# Editing an antibody against a sensory histidine kinase

A phenylalanine on a short helix sits among glutamates, small polar side chains and a loop tyrosine. This is the site that an antibody Fv addresses on a sensory transduction histidine kinase from Rhodospirillales, or possibly one domain of it.

Target: MVAALMDVIPHPIFFKGRDGRYLGCNSHFCQMLGYGYEEVVGKTVFEIAPSNLAQVYHEADLKLMEAGGTQCYASSVKYGDGLTRRGVFFKSVFHDKDGAPAGLVGMFYPMEFMLHVIDM

Starting Fv: VH: QVQLQQSGPEVVKPGASVKMSCKASGYTGTRYRIHWVRQKPGQGLDWIGYIRLEGGNVDYDEKFKGKATLTSDTSTSTAYMELSSLRSEDTAVYYCARGLGDGYPTDVLGYWGQGTLVTVSS VL: DIVMTQSPDSLAVSLGERVTMNCKSSQSLLLTYNKKNVLAWYQQKPGQSPKLLIYWASTRHSGVPDRFSGSGSGTDFTLTISSVQAEDVAVYYCQQDYDGSTFGGGTKLEIK

In silico complex, binder last:
């Protein structure tokens, strides 16, 4: 699908449907987790992330889908290399052609990149 | 029938490293995780970490970061654990174990190896 | 950092007695989306590797005798053996897999 088009943005990007299942992601998201694209699509966050973190993400997604619009919050992600990294999630609701919430698109911006910008 | 065969016992001096193996048979895929668990003499079970054979995804309990290193060889269905800077307190039986499923919600330790005794003595 | 506390440390009972042992976590293990608890119970007989008994707090693993049952939710969990047999002499461990993985300290079961 569109994962290659989203790779221009050098950060993990993902899409979820209303049911909380991944619809797609870019290569940076796959690299972050150490999973193949086909392993991600169709799974819930509870199937690919540690339960405590997955519950945080799930509850945040429920709030976003109920409120609409956009969401931005600091959190952590367990990477496939075993390290937990801090960063910021940016998420937005997308809608179907009838105007009903259909899912969300999100990005994770690692704190490490913010520190590099500051040092310049 | 899933079986986990671990390498034989090790006797090492303080400061040394040891690398042990856990070979899986009866698998139908490489997406399962191999967990490692320490049991010191007369004590309970301590979770060390896991490695997913495919992709090499790892996780470690905080107290074993820098102490344990997990690697794998998918072609032989073998997981390895290396323990570094060994001390007498590291004397223990080290088990490998595999989940019933290949993802977080079903990753309960249904299959266990026989354990590898590591003895650290001066 | 989820601490798992098991009680009692040890039990001695007669054959055929009903036994309960407890496991308490420092945080809830309940997943709200499916209402299941990320908790398992293991049996370790003397000189043997651990064996899985119960997962999801109350689901018996295949091949485990019906006399073993698990219950509880959130932070408080119980393993029950309805009629203790001689072969049940073991140490029993609970394990959380909600945030990393942590075993409890174990409950040793002996026959009087």

Every structure and outcome here is a model's prediction, untested by experiment. Antibody residues carry HC or LC, for heavy or light chain, and unprefixed residues are the target's. Numbering is sequential along each chain.

At the start, HC Arg31 and HC Arg52 form salt bridges with Glu39, as HC Asp59 does with Lys78. The LC loops meet Phe46 and the helical stretch from Ser51 to His58. Each design is made from, and compared with, the reference, meaning the best design so far.

## HC p.Arg52Ser / LC p.Tyr33His

What happens with serine in CDR-H2 and histidine in CDR-L1? The design is a poorer predicted binder. HC Arg52 lies against Tyr35 and pairs with Glu39, whereas serine offers only a hydrogen bond to Glu39. HC Arg31 loses its salt bridge too. LC His33 still rests on Phe46 and His58, so the lost charge pairing is the likelier cause.

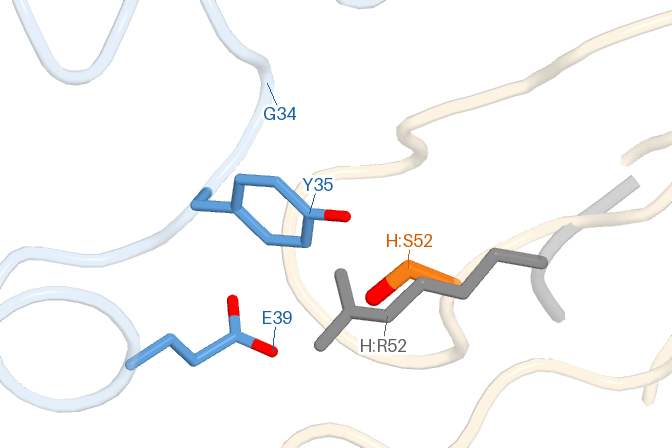
HC p.Arg52Ser with Gly34, Tyr35 and Glu39, showing the old side chain in gray, the new in orange and the target's residues in blue. These views use one predicted model apiece and draw its polar contacts as dashes; the text follows the consensus of the predictions, so the two can differ.

## HC p.Asp59Leu / LC p.Tyr33Leu

Can leucines replace an acid in CDR-H2 and a ring in CDR-L1? This is a far poorer predicted binder, with no reliable placement on the target. Leucine cannot reproduce HC Asp59's salt bridge to Lys78, and it lacks the flat face that LC Tyr33 presents to Phe46 and His58. Either loss could be responsible.

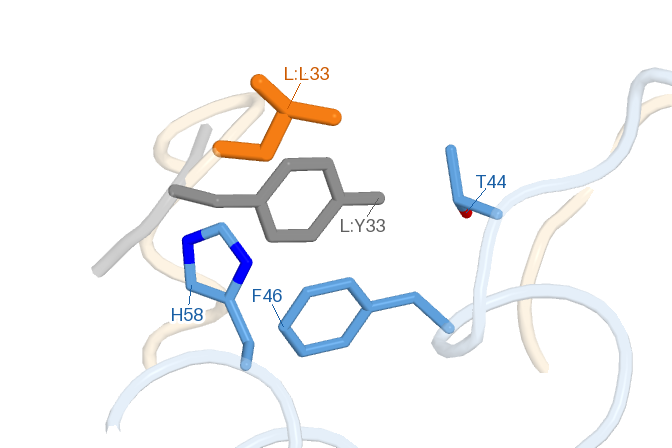
LC p.Tyr33Leu, laid onto the earlier design's pose, with Thr44, Phe46 and His58.

## HC p.Tyr104Arg / LC p.Tyr98Phe

What if CDR-H3 gains an arginine while CDR-L3 sheds a hydroxyl? The result is a better predicted binder and becomes the reference. HC Tyr104 only grazes Phe46, but arginine settles against Glu47, where a positive charge plausibly suits the acid. LC Phe98 gives up the hydrogen bond to Gln55 while keeping its packing on Ser51 and Asn52 and its backbone bond to Asn52. Neither edit can be credited separately.

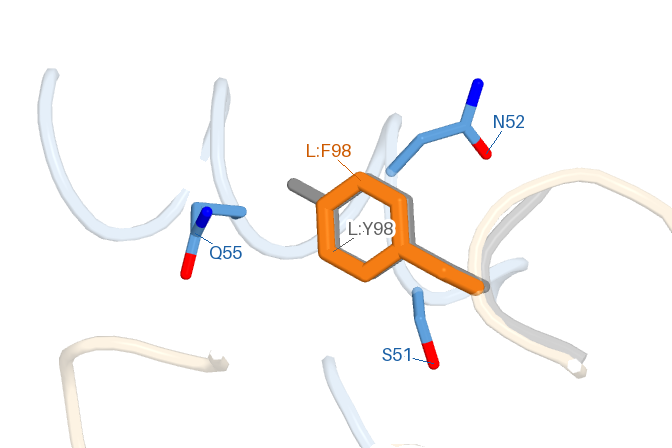
LC p.Tyr98Phe with Ser51, Asn52 and Gln55.

## HC p.Arg52Asn / LC p.Tyr33Leu

How does asparagine in CDR-H2 fare alongside leucine in CDR-L1? A much poorer predicted binder emerges, and its pose is uncertain. In the reference, HC Arg52 bonds to the Gly34 backbone as well as engaging Tyr35 and Glu39. Short, neutral asparagine is unlikely to do all this, although removing the LC Tyr33 ring from Phe46 and His58 may matter as much.

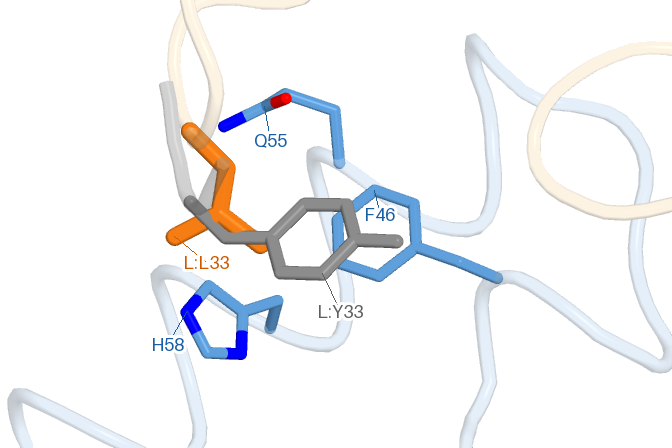
LC p.Tyr33Leu with Phe46, Gln55 and His58.

## HC p.Arg104His / LC p.Leu30Gly

Do histidine in CDR-H3 and glycine in CDR-L1 help? They give a far poorer predicted binder. HC His104, shorter and mostly uncharged, leaves Glu47 and finds no lasting partner. LC Gly30 makes a backbone hydrogen bond to Gln55, which the leucine only brushes, but glycine may also loosen the loop.

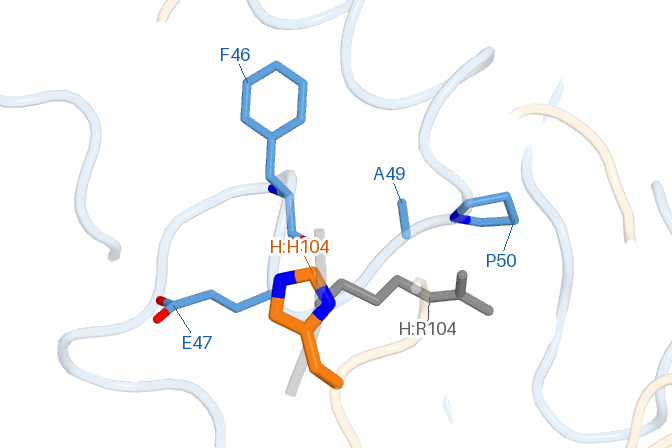
HC p.Arg104His with Phe46, Glu47, Ala49 and Pro50.

## HC p.Pro105Leu / LC p.Phe98Ile

What follows when branched side chains replace rings in both CDR3 loops? The design is a much poorer predicted binder that the model cannot dock with confidence. In the reference, the HC Pro105 backbone bonds to Ser51, and LC Phe98 covers Ser51 and Asn52. Losing proline's rigidity or phenylalanine's broad face could unsettle this shared patch.

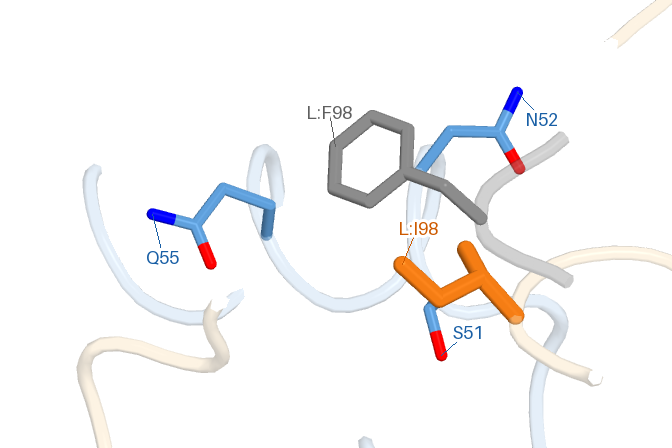
LC p.Phe98Ile with Ser51, Asn52 and Gln55.

## HC p.Glu54Ala / HC p.Gly103Ser

What about alanine in CDR-H2 with serine in CDR-H3? This pair makes a better predicted binder, and both edits enter the reference. HC Glu54 holds a negative charge near Glu39, so alanine probably relieves repulsion without making a steady contact itself. HC Ser103 reaches Glu47, where glycine has no stable hold. Either may contribute. Meanwhile, LC Leu31 gains packing on Ser51 and LC Tyr33 slips off His58.

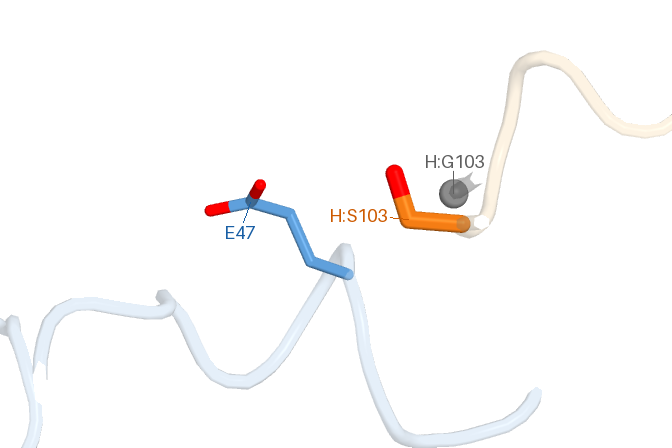
HC p.Gly103Ser with Glu47.

## HC p.Pro105Arg / LC p.Val38Leu

Is there room for another arginine in CDR-H3 and a larger side chain in CDR-L1? The outcome is a poorer predicted binder. HC Pro105 now lightly touches Phe46 and Ser51, while arginine holds nothing steadily. LC Leu38 skims Ser51 just as valine does. LC Tyr33 regains His58, but HC Arg104 loses its backbone bond to Glu47 and its packing on Ala49, and HC Arg33 loses its bond to Tyr35. Proline may therefore help by positioning its neighbor.

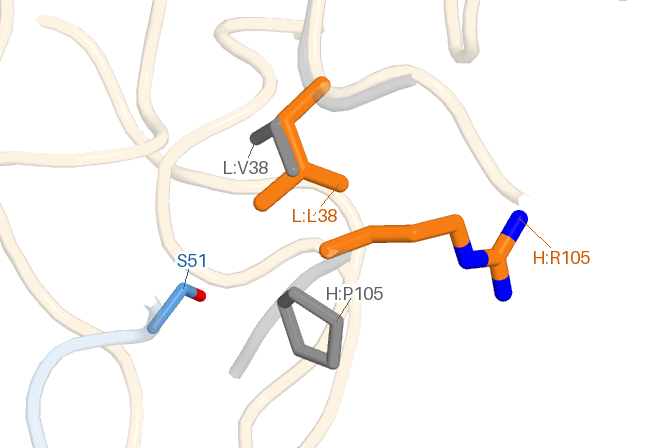
HC p.Pro105Arg / LC p.Val38Leu with Ser51, the old binder laid onto the new pose.

## HC p.Arg52Tyr / LC p.Leu31Ser

Can CDR-H2 take a tyrosine while CDR-L1 takes a serine? With these it is a far poorer predicted binder, lacking a trustworthy pose. Tyrosine might lie against Tyr35, but it cannot supply HC Arg52's charge to Glu39. Serine removes the hydrophobic bulk that LC Leu31 places on Phe46 and Ser51. Both changes are plausible causes.

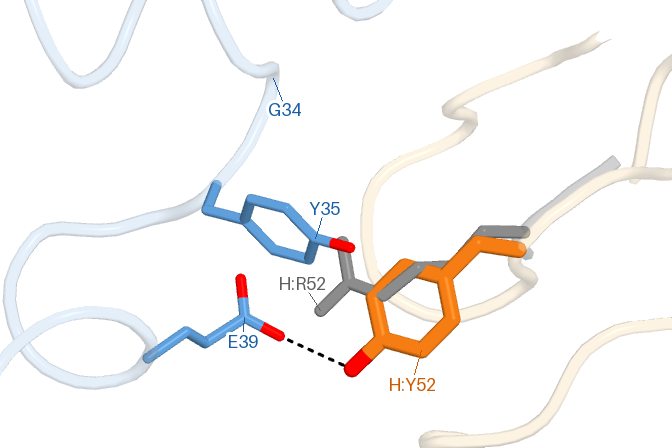
HC p.Arg52Tyr with Gly34, Tyr35 and Glu39.

## LC p.Tyr33Glu / LC p.Phe98Asn

Can polar side chains stand in for rings in CDR-L1 and CDR-L3? The Fv becomes a much poorer predicted binder, with no dependable binding arrangement. LC Glu33 would bring a charge to the nonpolar Phe46, where the tyrosine rests. LC Asn98 has less surface than phenylalanine to lay over Ser51 and Asn52. Both sites may need an aromatic face.

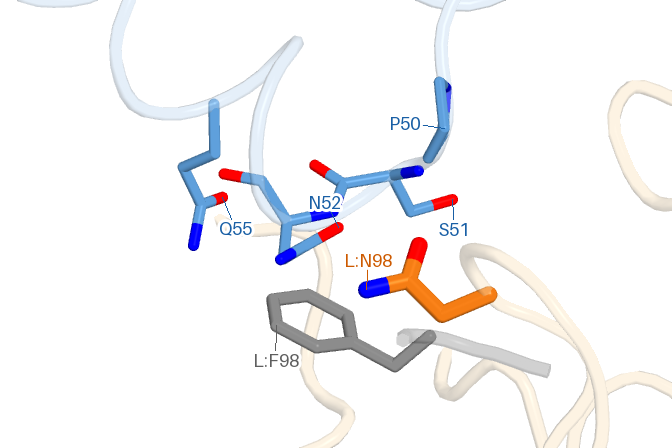
LC p.Phe98Asn, laid onto the earlier design's pose, with Pro50, Ser51, Asn52 and Gln55.

## HC p.Ser103Lys / HC p.Arg104Ile

What if the positive charge moves back one place in CDR-H3, with isoleucine beside it? That gives a poorer predicted binder. In the reference, HC Ser103 touches Glu47, while HC Arg104 packs along Glu47, Ala49 and Pro50 and bonds to the backbones of Glu47 and Ile48. Neither replacement keeps a steady contact, although HC Pro105 settles onto Phe46. The charge's exact position seems to matter.

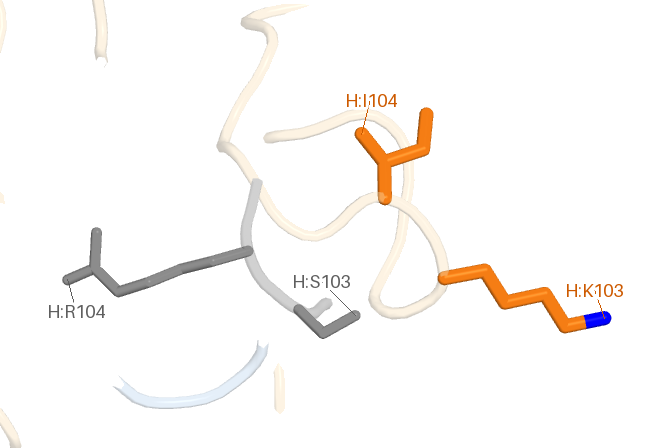
HC p.Ser103Lys / HC p.Arg104Ile, the old binder laid onto the new pose, with no target residue near enough to draw.

## HC p.Ser103Val / HC p.Arg104Lys

And valine followed by lysine at those positions? This design is a better predicted binder and takes over as the reference. HC Val103 extends serine's contact with Glu47 to Lys43, probably using their nonpolar stems. HC Lys104 gives up Ile48, Ala49 and Pro50, yet keeps the packing and backbone bond at Glu47. HC Pro105 now nestles against Phe46 and Glu47, and LC Tyr33 recovers His58. The gain may come from the loop's overall fit.

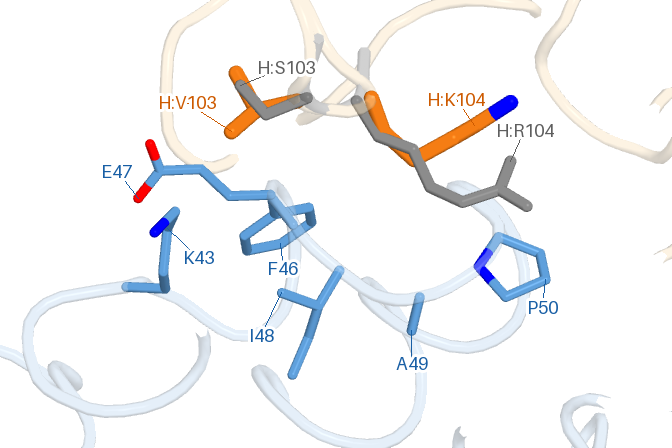
HC p.Ser103Val / HC p.Arg104Lys with Lys43, Phe46, Glu47, Ile48, Ala49 and Pro50.

## HC p.Lys104Leu / LC p.Asp97Ala

What does removing a charge from each CDR3 loop do? It yields a far poorer predicted binder. HC Leu104 meets Phe46 instead of holding Glu47 as lysine does, and HC Pro105 loses Glu47 too. LC position 97 only brushes Ser51 with either side chain. The lost grip on Glu47 is the more visible explanation, though the LC edit could act indirectly.

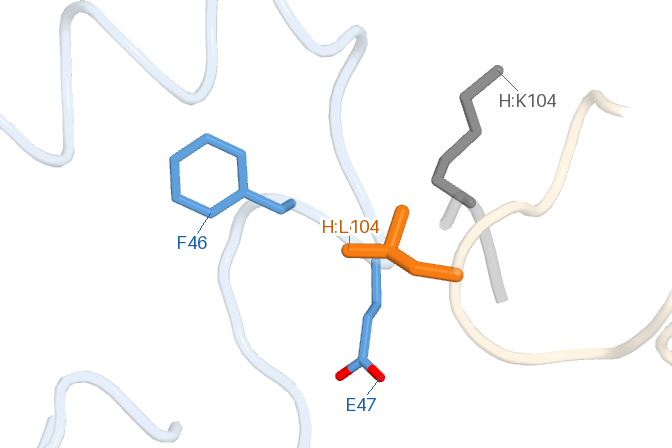
HC p.Lys104Leu with Phe46 and Glu47, the old binder laid onto the new pose.

## HC p.Gly55Phe / LC p.Phe98Ile

Does it pay to add a ring in CDR-H2 and remove one in CDR-L3? The design is a much poorer predicted binder. HC Phe55 spreads over Gly34, Tyr35, Gly36 and Glu39, where glycine hardly reaches Gly34. LC Ile98 makes backbone bonds to Ser51 and Asn52 but packs only against Ser51. HC Pro105 leaves Phe46 and Glu47, and LC Thr32 loses a hydrogen bond to Gln55. New contact in one place may be disturbing the fit elsewhere.

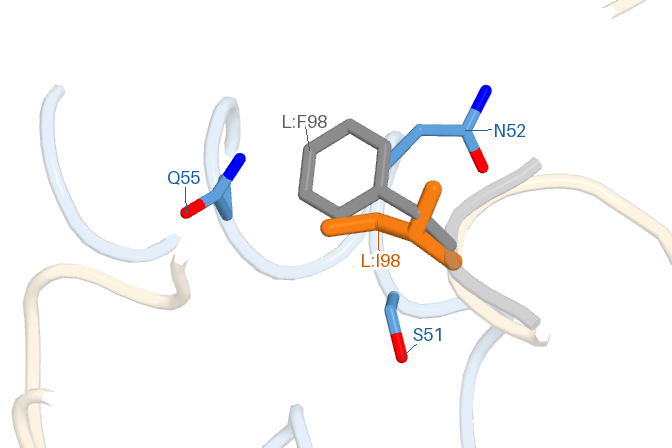
LC p.Phe98Ile with Ser51, Asn52 and Gln55.

## What this target wants

The overall best carries HC p.Glu54Ala / HC p.Gly103Val / HC p.Tyr104Lys / LC p.Tyr98Phe. It is a far better predicted binder than the starting Fv, with a confidently modelled interface.

Final Fv: VH: QVQLQQSGPEVVKPGASVKMSCKASGYTGTRYRIHWVRQKPGQGLDWIGYIRLAGGNVDYDEKFKGKATLTSDTSTSTAYMELSSLRSEDTAVYYCARGLGDVKPTDVLGYWGQGTLVTVSS VL: DIVMTQSPDSLAVSLGERVTMNCKSSQSLLLTYNKKNVLAWYQQKPGQSPKLLIYWASTRHSGVPDRFSGSGSGTDFTLTISSVQAEDVAVYYCQQDFDGSTFGGGTKLEIK

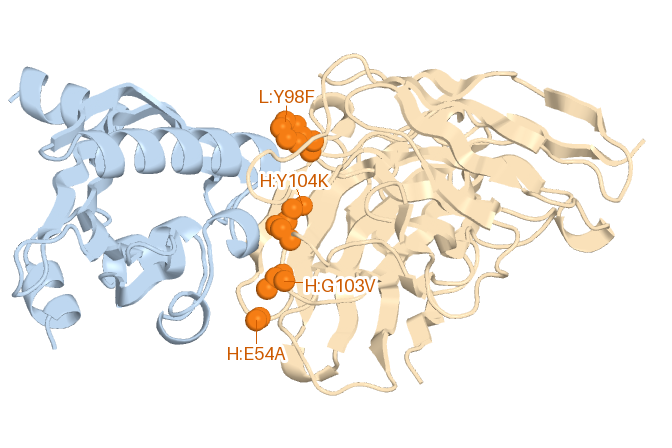
The whole final complex, target in pale blue and binder in pale orange, with side chains that differ from the start as orange spheres.

Because the edits come in pairs, preferences at single positions are inferences. Around Glu39 and Tyr35, the predictions favor arginines at HC 31, 33 and 52, with a small, neutral residue at HC 54. HC Asn57 and HC Val58 bond to the target's loop backbones, and HC Asp59 pairs with Lys78. At Glu47, the favored arrangement is a compact valine at HC 103, a long, positive side chain at HC 104 and proline at HC 105.

On the light chain, the predictions favor hydrophobic LC Leu31 and aromatic LC Tyr33 against Phe46, and a ring at LC 98 over Ser51 and Asn52. LC Thr32 and LC Asp99 supply hydrogen bonds to Gln55 and Asn52, respectively.

They count against an acid near Glu39, neutral replacements at HC 52 or HC 104, and the loss of the LC rings or HC Pro105. Added bulk at HC 55 is also suspect, since more contact there comes with weaker predicted binding.